Mutating an antibody Fv against a Bacillales phosphopantetheine-binding protein

The target was a phosphopantetheine-binding protein from Bacillales, possibly one domain of it: MNINVMDVLLEIIKKYYKQSSDIEINKNTKIKTLKFDSISFIRIIVEIEERLNIQFDDDFLLIEKYEILGDLEKYVLQKLNDSRT

The starting Fv, numbered sequentially along each chain: VH: EVQLQQSGPELVKPGASVKISCKASGYQSKYSHLHWVKQSHGKSLEWVGYTLMVPGLIGYNQKFKSKATLTLDNSSRTAYMELRSLTSEDSAVYYCVRIDITPPGKSGDYWGQGTTLTVSS VL: DIKMTQSPSSMYASLGERVTITCKASQGINNYVSWFQQKPGKSPKTLIYRASYLVDGVPSRFSGSGSGQDYSLTISSLEYEDMGIYYCLQSGTLPLTFGAGTKLELK

All structures and binding outcomes described here were predicted by computation, and none was measured.

1. VH V54M, VL T93S and VL L94S together ranked worse than the starting Fv, which remained the baseline. VL Leu94 had rested against target Asp37 and Ile39, with a backbone hydrogen bond to Asp37, whereas serine only grazed Asp37. VL Ser93 made no steady contact, and VH Met54 met target Asp58 more loosely than valine had. Losing the leucine's nonpolar surface was a plausible cost.

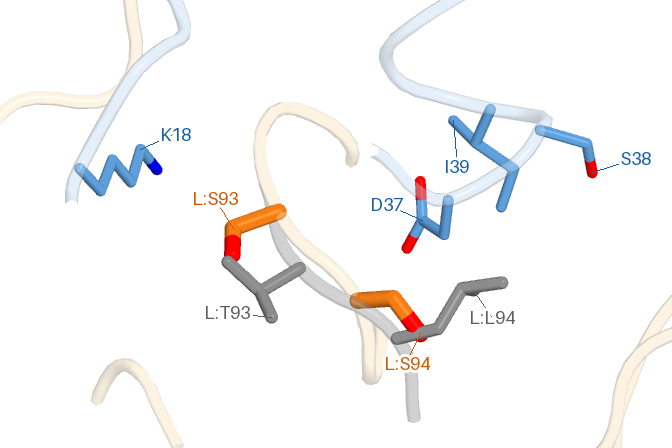
VL L94S and T93S near target Asp37 and Ile39, with old side chains in gray, new ones in orange and target residues in blue. In every panel, a dashed line is a polar contact in that particular model; the text counts only contacts that most of the models share.

2. The mutant carrying VH Y31L, P55S and L57A was predicted to weaken binding. VH Tyr31 had spanned target Ile42, Val46, Glu49 and Leu61 and hydrogen-bonded to Glu49, but leucine reached only Ile42 and Leu61. VH Ser55 lost target Leu61, and VH Ala57 lost target Leu62. The smaller side chains probably left this largely hydrophobic patch less well covered.

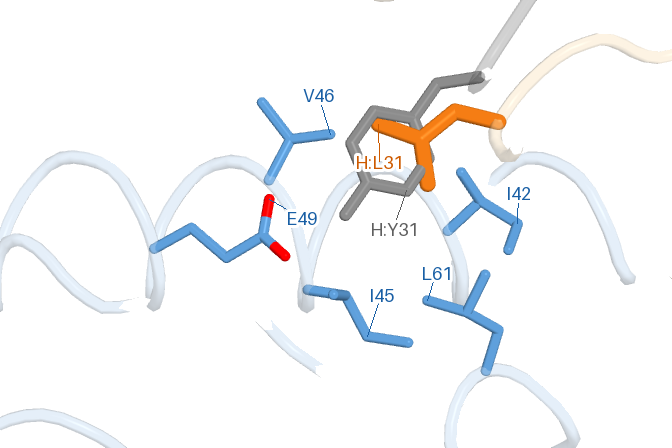
VH Y31L among target Ile42, Val46, Glu49 and Leu61.

3. VH H33F, I99H and S107E ranked better and became the baseline. VH Phe33 kept the histidine's contacts with target Ile39 and Ile42 and added Ser38. At the other two positions, previously without steady contact, VH His99 brushed target Ile39 and Arg43, and VH Glu107 formed a salt bridge with Arg43. Both the less polar ring and the charge pair could have contributed.

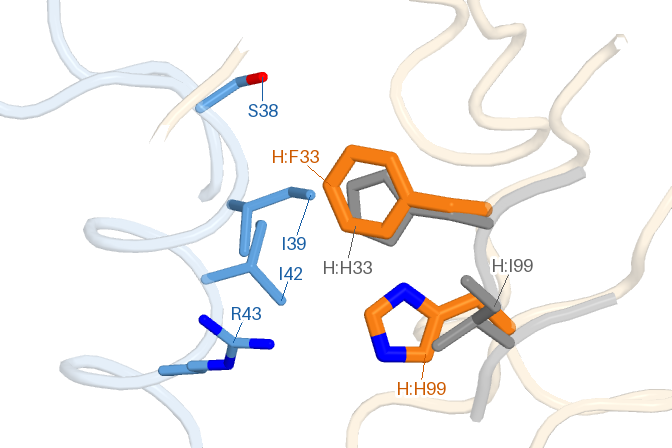
VH H33F and I99H beside target Ser38, Ile39, Ile42 and Arg43.

4. Combining VH F33Y, V54L and I101V gave a mutant that ranked worse. VH Tyr33 added hydrogen bonds to target Ser38, and VH Val101 retained target Ile42 and Arg43, but VH Leu54 gave up the valine's contact with target Asp58. A hydroxyl must shed water to enter an interface, so the new bonds may have offered little net gain.

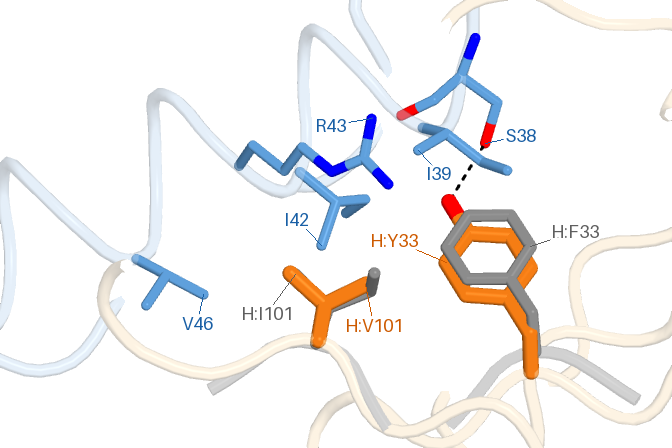
VH F33Y and I101V with target Ser38, Ile42 and Arg43.

5. VH Y31I and P55I with VL L96Y were predicted to weaken binding greatly. Like leucine earlier, VH Ile31 lost target Val46 and Glu49. VH Ile55 traded target Leu61 for Asp58, and VL Tyr96 pressed more closely against target Ile39, while VL Ser91 lost a hydrogen bond to target Arg43. Removal of VH Tyr31 was a likely contributor, though it was not tested alone.

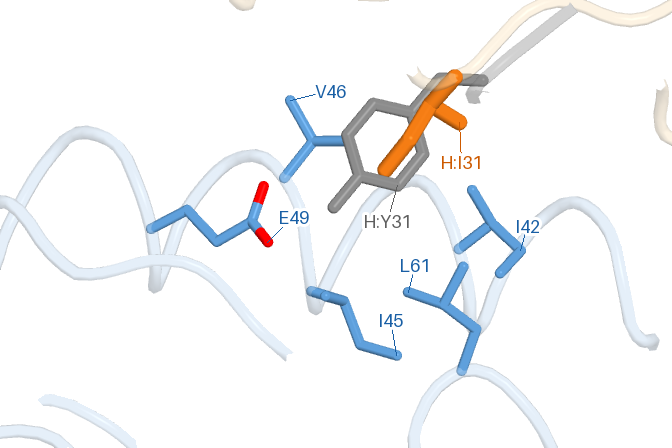
VH Y31I among target Ile42, Val46, Glu49 and Leu61.

6. With VL Y32S, G92D and L96V, the Fv ranked worse. VL Tyr32 had lain against target Tyr16 and Arg43 and hydrogen-bonded to Tyr16, while serine scarcely reached Arg43. VL Val96 lost a faint contact with target Ile39. New backbone hydrogen bonds from VL Asp92 to target Lys18 and Ser40 apparently did not make up for these losses.

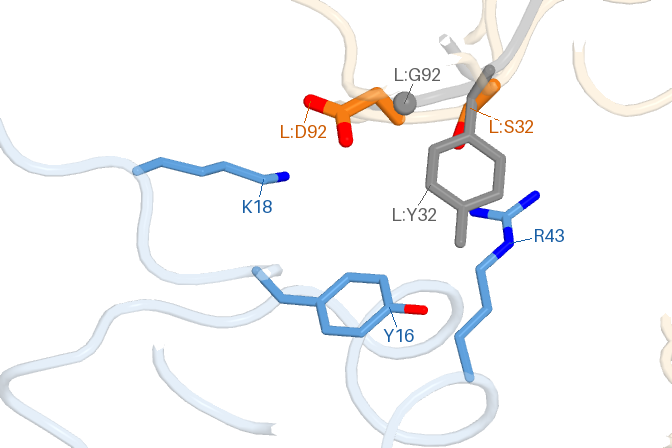
VL G92D and Y32S near target Tyr16, Lys18 and Arg43.

7. VH F33S and Y50H plus VL G92L were predicted to weaken binding. VH Ser33 kept only a trace of contact with target Ile39, where phenylalanine had covered Ser38, Ile39 and Ile42. VH His50 preserved the hydrogen bond to target Ser38 and added Ile39, and VL Leu92 reached target Tyr16. The missing phenyl ring probably outweighed those additions.

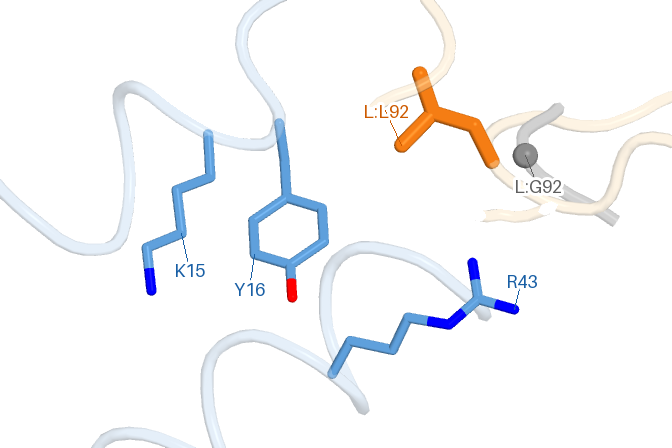
VL G92L beside target Lys15, Tyr16 and Arg43.

8. The pair VH K30R and P55T was predicted to strengthen binding and was carried forward. Like lysine, VH Arg30 formed a salt bridge with target Asp58 and a hydrogen bond to the backbone of target Phe56, but it also lay against target Gln55. VH Thr55 kept the proline's contacts with target Leu61 and Leu62. Arginine's broader charged group may have helped, although the two mutations were not separated.

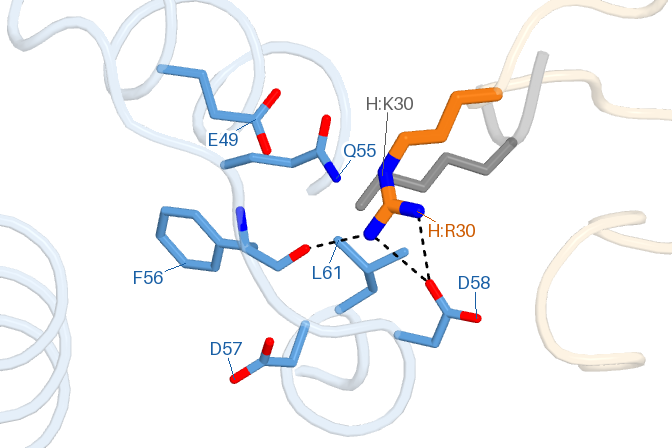
VH K30R with target Gln55, Phe56 and Asp58.

9. VH P104S with VL G92D ranked about the same, and neither was kept. In this baseline VL Gly92 made a backbone hydrogen bond to target Lys18, which aspartate replaced with close contact and a salt bridge. VH Ser104 lost the proline's slight touch on target Glu50. Elsewhere, hydrogen bonds to target Lys15 and Tyr16 disappeared, as did contact between VH His99 and target Ile39, perhaps cancelling the gain.

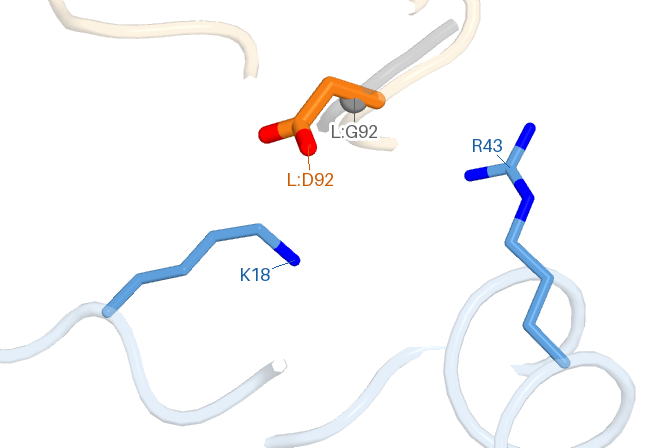
VL G92D near target Lys18 and Arg43.

10. The mutant with VH R30L and VL Y32T ranked worse. Uncharged VH Leu30 lost the salt bridge to target Asp58 and the hydrogen bond to target Phe56, leaving only glancing contacts. VL Thr32 still met target Arg43 but no longer engaged Tyr16. Both mutations removed polar anchors, which may also explain the looser packing at VH Leu52, Thr55 and His99.

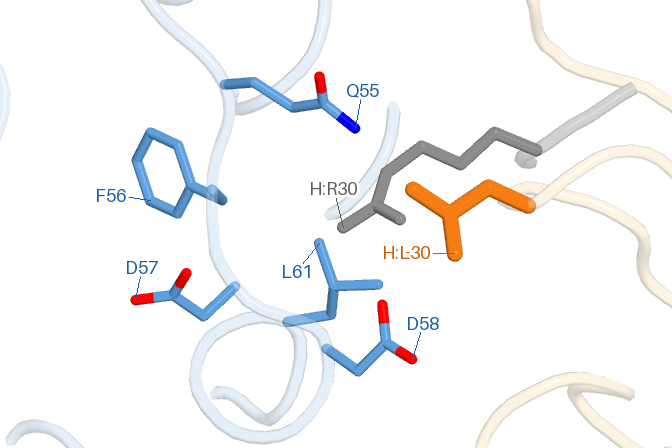
VH R30L with target Gln55, Phe56, Asp58 and Leu61.

11. VH F33A and I101V together with VL G92F ranked far worse. VH Ala33 lost all steady contact with target Ser38, Ile39 and Ile42, and VH His99 also let go of Ile39. VH Val101 kept the isoleucine's partners, while VL Phe92 added packing against target Lys18 and a backbone hydrogen bond to target Ser40. As with serine, the absence of a ring at VH position 33 seemed the likeliest cause.

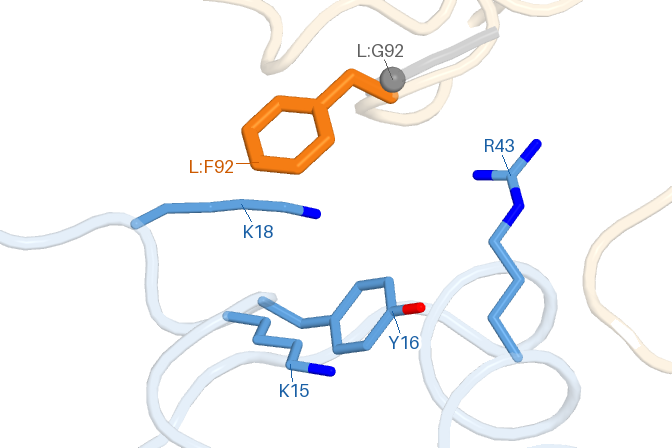
VL G92F beside target Lys15, Tyr16, Lys18 and Arg43.

12. VH T55I, T102G and P104S were predicted to strengthen binding, and all three entered the baseline. VH Ile55 held target Leu61 and Leu62 and added Asp58. VH Ser104 hydrogen-bonded to target Glu50 through both backbone and side chain, where proline had only skimmed it. VH Gly102 stayed marginal to target Val46, which VH Pro103 no longer contacted. The same serine had made no such bonds in mutant 9, so the flexible glycine may have let the loop settle differently.

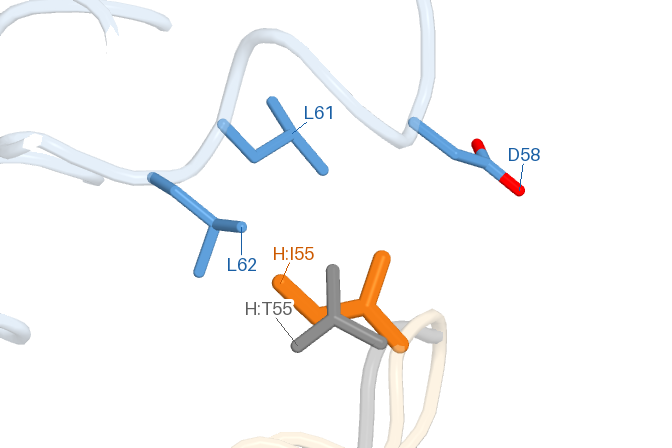
VH T55I next to target Asp58, Leu61 and Leu62.

13. Introducing VH F33Y and H99D was predicted to weaken binding. VH Tyr33 again hydrogen-bonded to target Ser38, but VH Asp99 lost the histidine's contact with target Ile39 and only grazed Arg43. The salt bridge from VH Glu107 to target Arg43 vanished, along with a hydrogen bond from VH Ser104 to target Glu50. A second acid near that arginine may have disturbed the existing pair without replacing it.

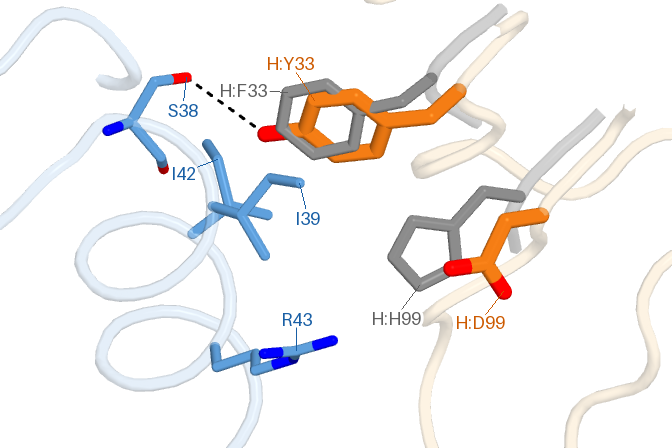
VH F33Y and H99D with target Ser38, Ile39, Ile42 and Arg43.

14. VL Q27Y, N30E and S91E left predicted binding about unchanged, so the baseline stayed. VL position 27 had no steady target contact before or after. VL Glu30 exchanged a hydrogen bond to the backbone of target Lys15 for contact with target Lys18. VL Glu91 kept its backbone bond to target Arg43 but lost the serine's side-chain bond. Neither acid formed a salt bridge, despite the positive charges nearby.

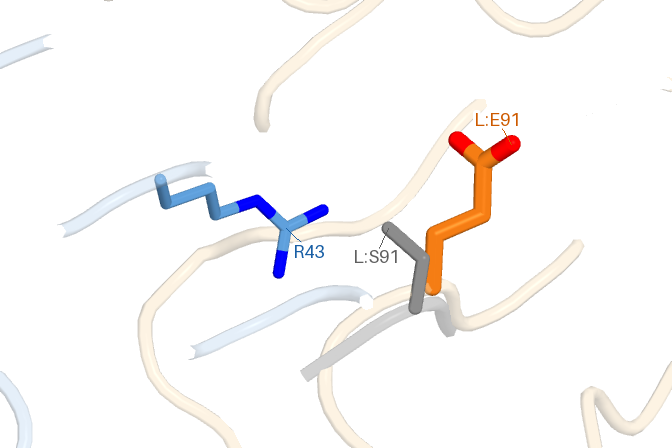
VL S91E beside target Arg43.

15. The combination of VH Y50V, VH H99V and VL Y32L ranked far worse. VH Val50 lost the hydrogen bond and packing with target Ser38, VH Val99 lost target Ile39, and VL Leu32 kept target Arg43 but not Tyr16. Aliphatic side chains probably could not replace the flat surfaces and polar atoms of the three rings.

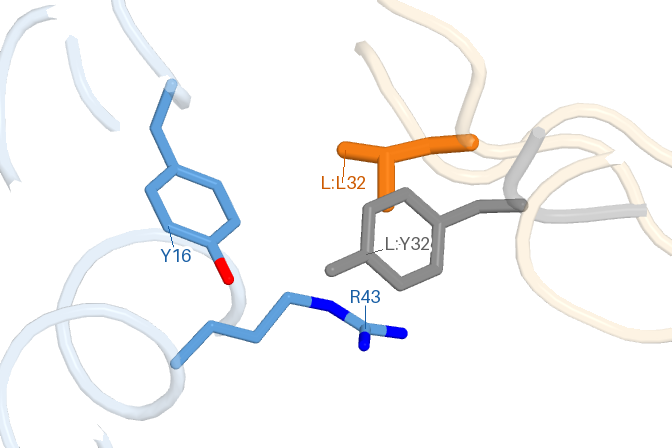
VL Y32L near target Tyr16 and Arg43.

16. VH H99W and I101Y were predicted to weaken binding sharply. Despite its size, VH Trp99 made no steady contact where histidine had met target Ile39. VH Tyr101 kept target Arg43 but shifted from Ile42 to Ile39. VH Tyr31 and Phe33 also lost some packing, suggesting that the bulkier rings crowded the interface.

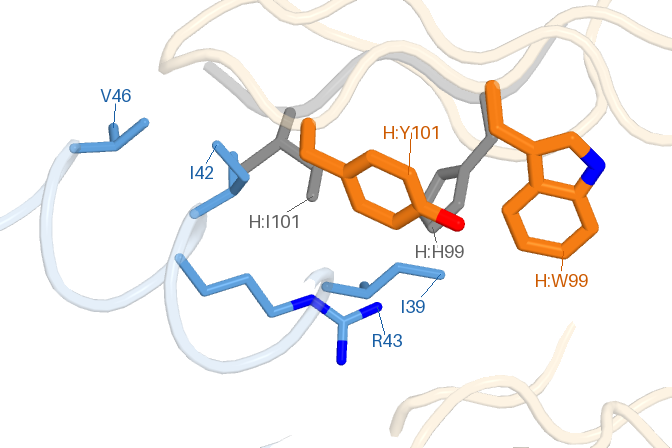
VH I101Y and H99W with target Ile39, Ile42, Arg43 and Val46.

17. With VH Y31F and I101K, the mutant ranked far worse. VH Phe31 preserved the tyrosine's packing but had no hydroxyl to bond with target Glu49. VH Lys101 left target Ile42 and Arg43 for a salt bridge with Glu50, and VH Arg30 gained one with target Glu49. These charge pairs apparently could not offset the losses, which extended to packing at target Ser38 and Ile39.

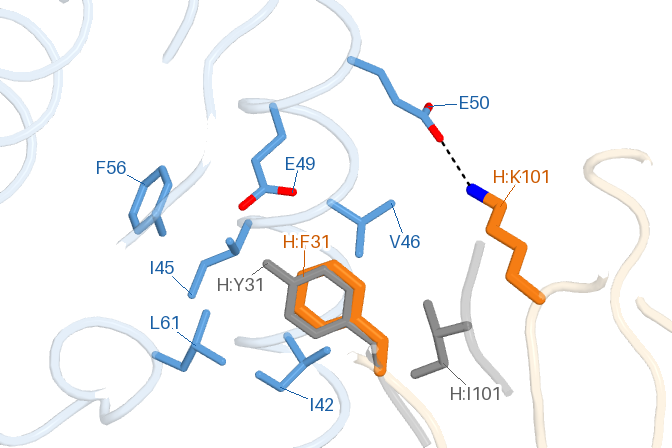
VH Y31F and I101K among target Ile42, Val46, Glu49 and Glu50.

18. VH Y31R, H99F and S104T were predicted to weaken binding greatly. VH Arg31 still reached target Ile42, Val46 and Leu61 and replaced the hydrogen bond to Glu49 with a salt bridge. VH Phe99 lost target Ile39, and VH Thr104 lost the hydrogen bonds to target Glu50. Those losses, and the cost of placing a charge among hydrophobic residues, may all have mattered.

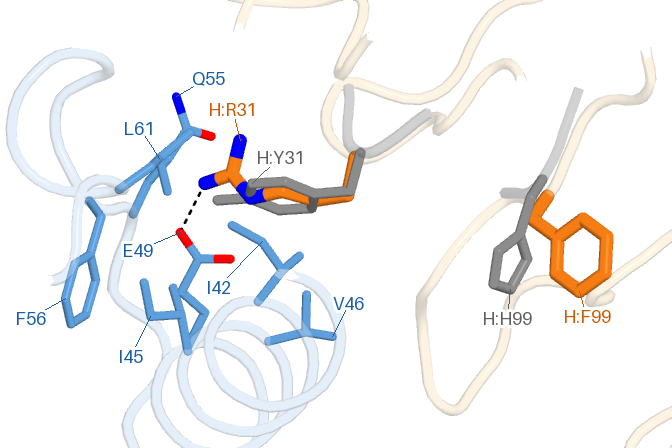
VH Y31R and H99F near target Ile42, Val46, Glu49 and Leu61.

The best design overall was mutant 12, which ranked far better than the start and had a confidently predicted interface. It carried VH K30R, H33F, P55I (by way of threonine), I99H, T102G, P104S and S107E, with VL unchanged.

Its sequence was: VH: EVQLQQSGPELVKPGASVKISCKASGYQSRYSFLHWVKQSHGKSLEWVGYTLMVIGLIGYNQKFKSKATLTLDNSSRTAYMELRSLTSEDSAVYYCVRHDIGPSGKEGDYWGQGTTLTVSS VL: DIKMTQSPSSMYASLGERVTITCKASQGINNYVSWFQQKPGKSPKTLIYRASYLVDGVPSRFSGSGSGQDYSLTISSLEYEDMGIYYCLQSGTLPLTFGAGTKLELK

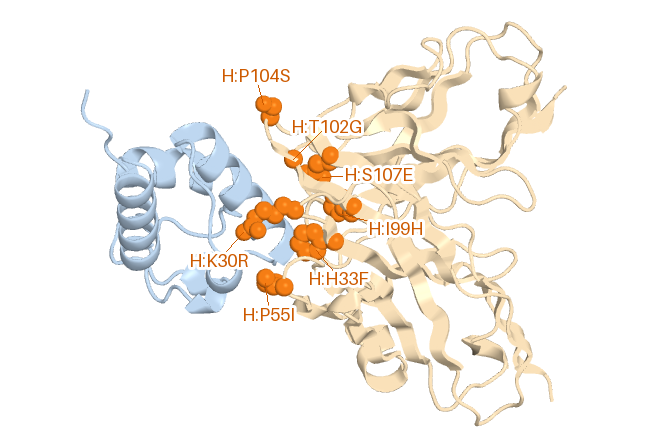
The final complex, with the target in pale blue, the Fv in pale orange and side chains that differ from the start as orange spheres.

Because mutations always came in groups, the preferences at single positions were inferences. The predictions favored a binder that covered target Ile39, Ile42, Val46, Leu61 and Leu62 with rings and medium-sized nonpolar side chains. In VH, that meant Tyr31, whose hydroxyl also reached target Glu49, together with Phe33, His99 and Ile101, supported by Leu52, Ile55 and Leu57. VL Leu94 extended this cover to target Asp37.

Around that patch, the predictions favored well-placed polar partners: VH Arg30 for target Asp58, VH Glu107 for target Arg43, VH Tyr50 for target Ser38, VL Tyr32 for target Tyr16, and VH Ser104, accompanied by VH Gly102, for target Glu50. They disfavored mutants that replaced VH Tyr31 or VL Tyr32, removed the positive charge at VH 30, shrank VH Phe33 or gave it a hydroxyl, or put larger rings or charged side chains at VH 99 and 101. New hydrogen bonds and salt bridges were favored mainly when the central packing survived alongside them.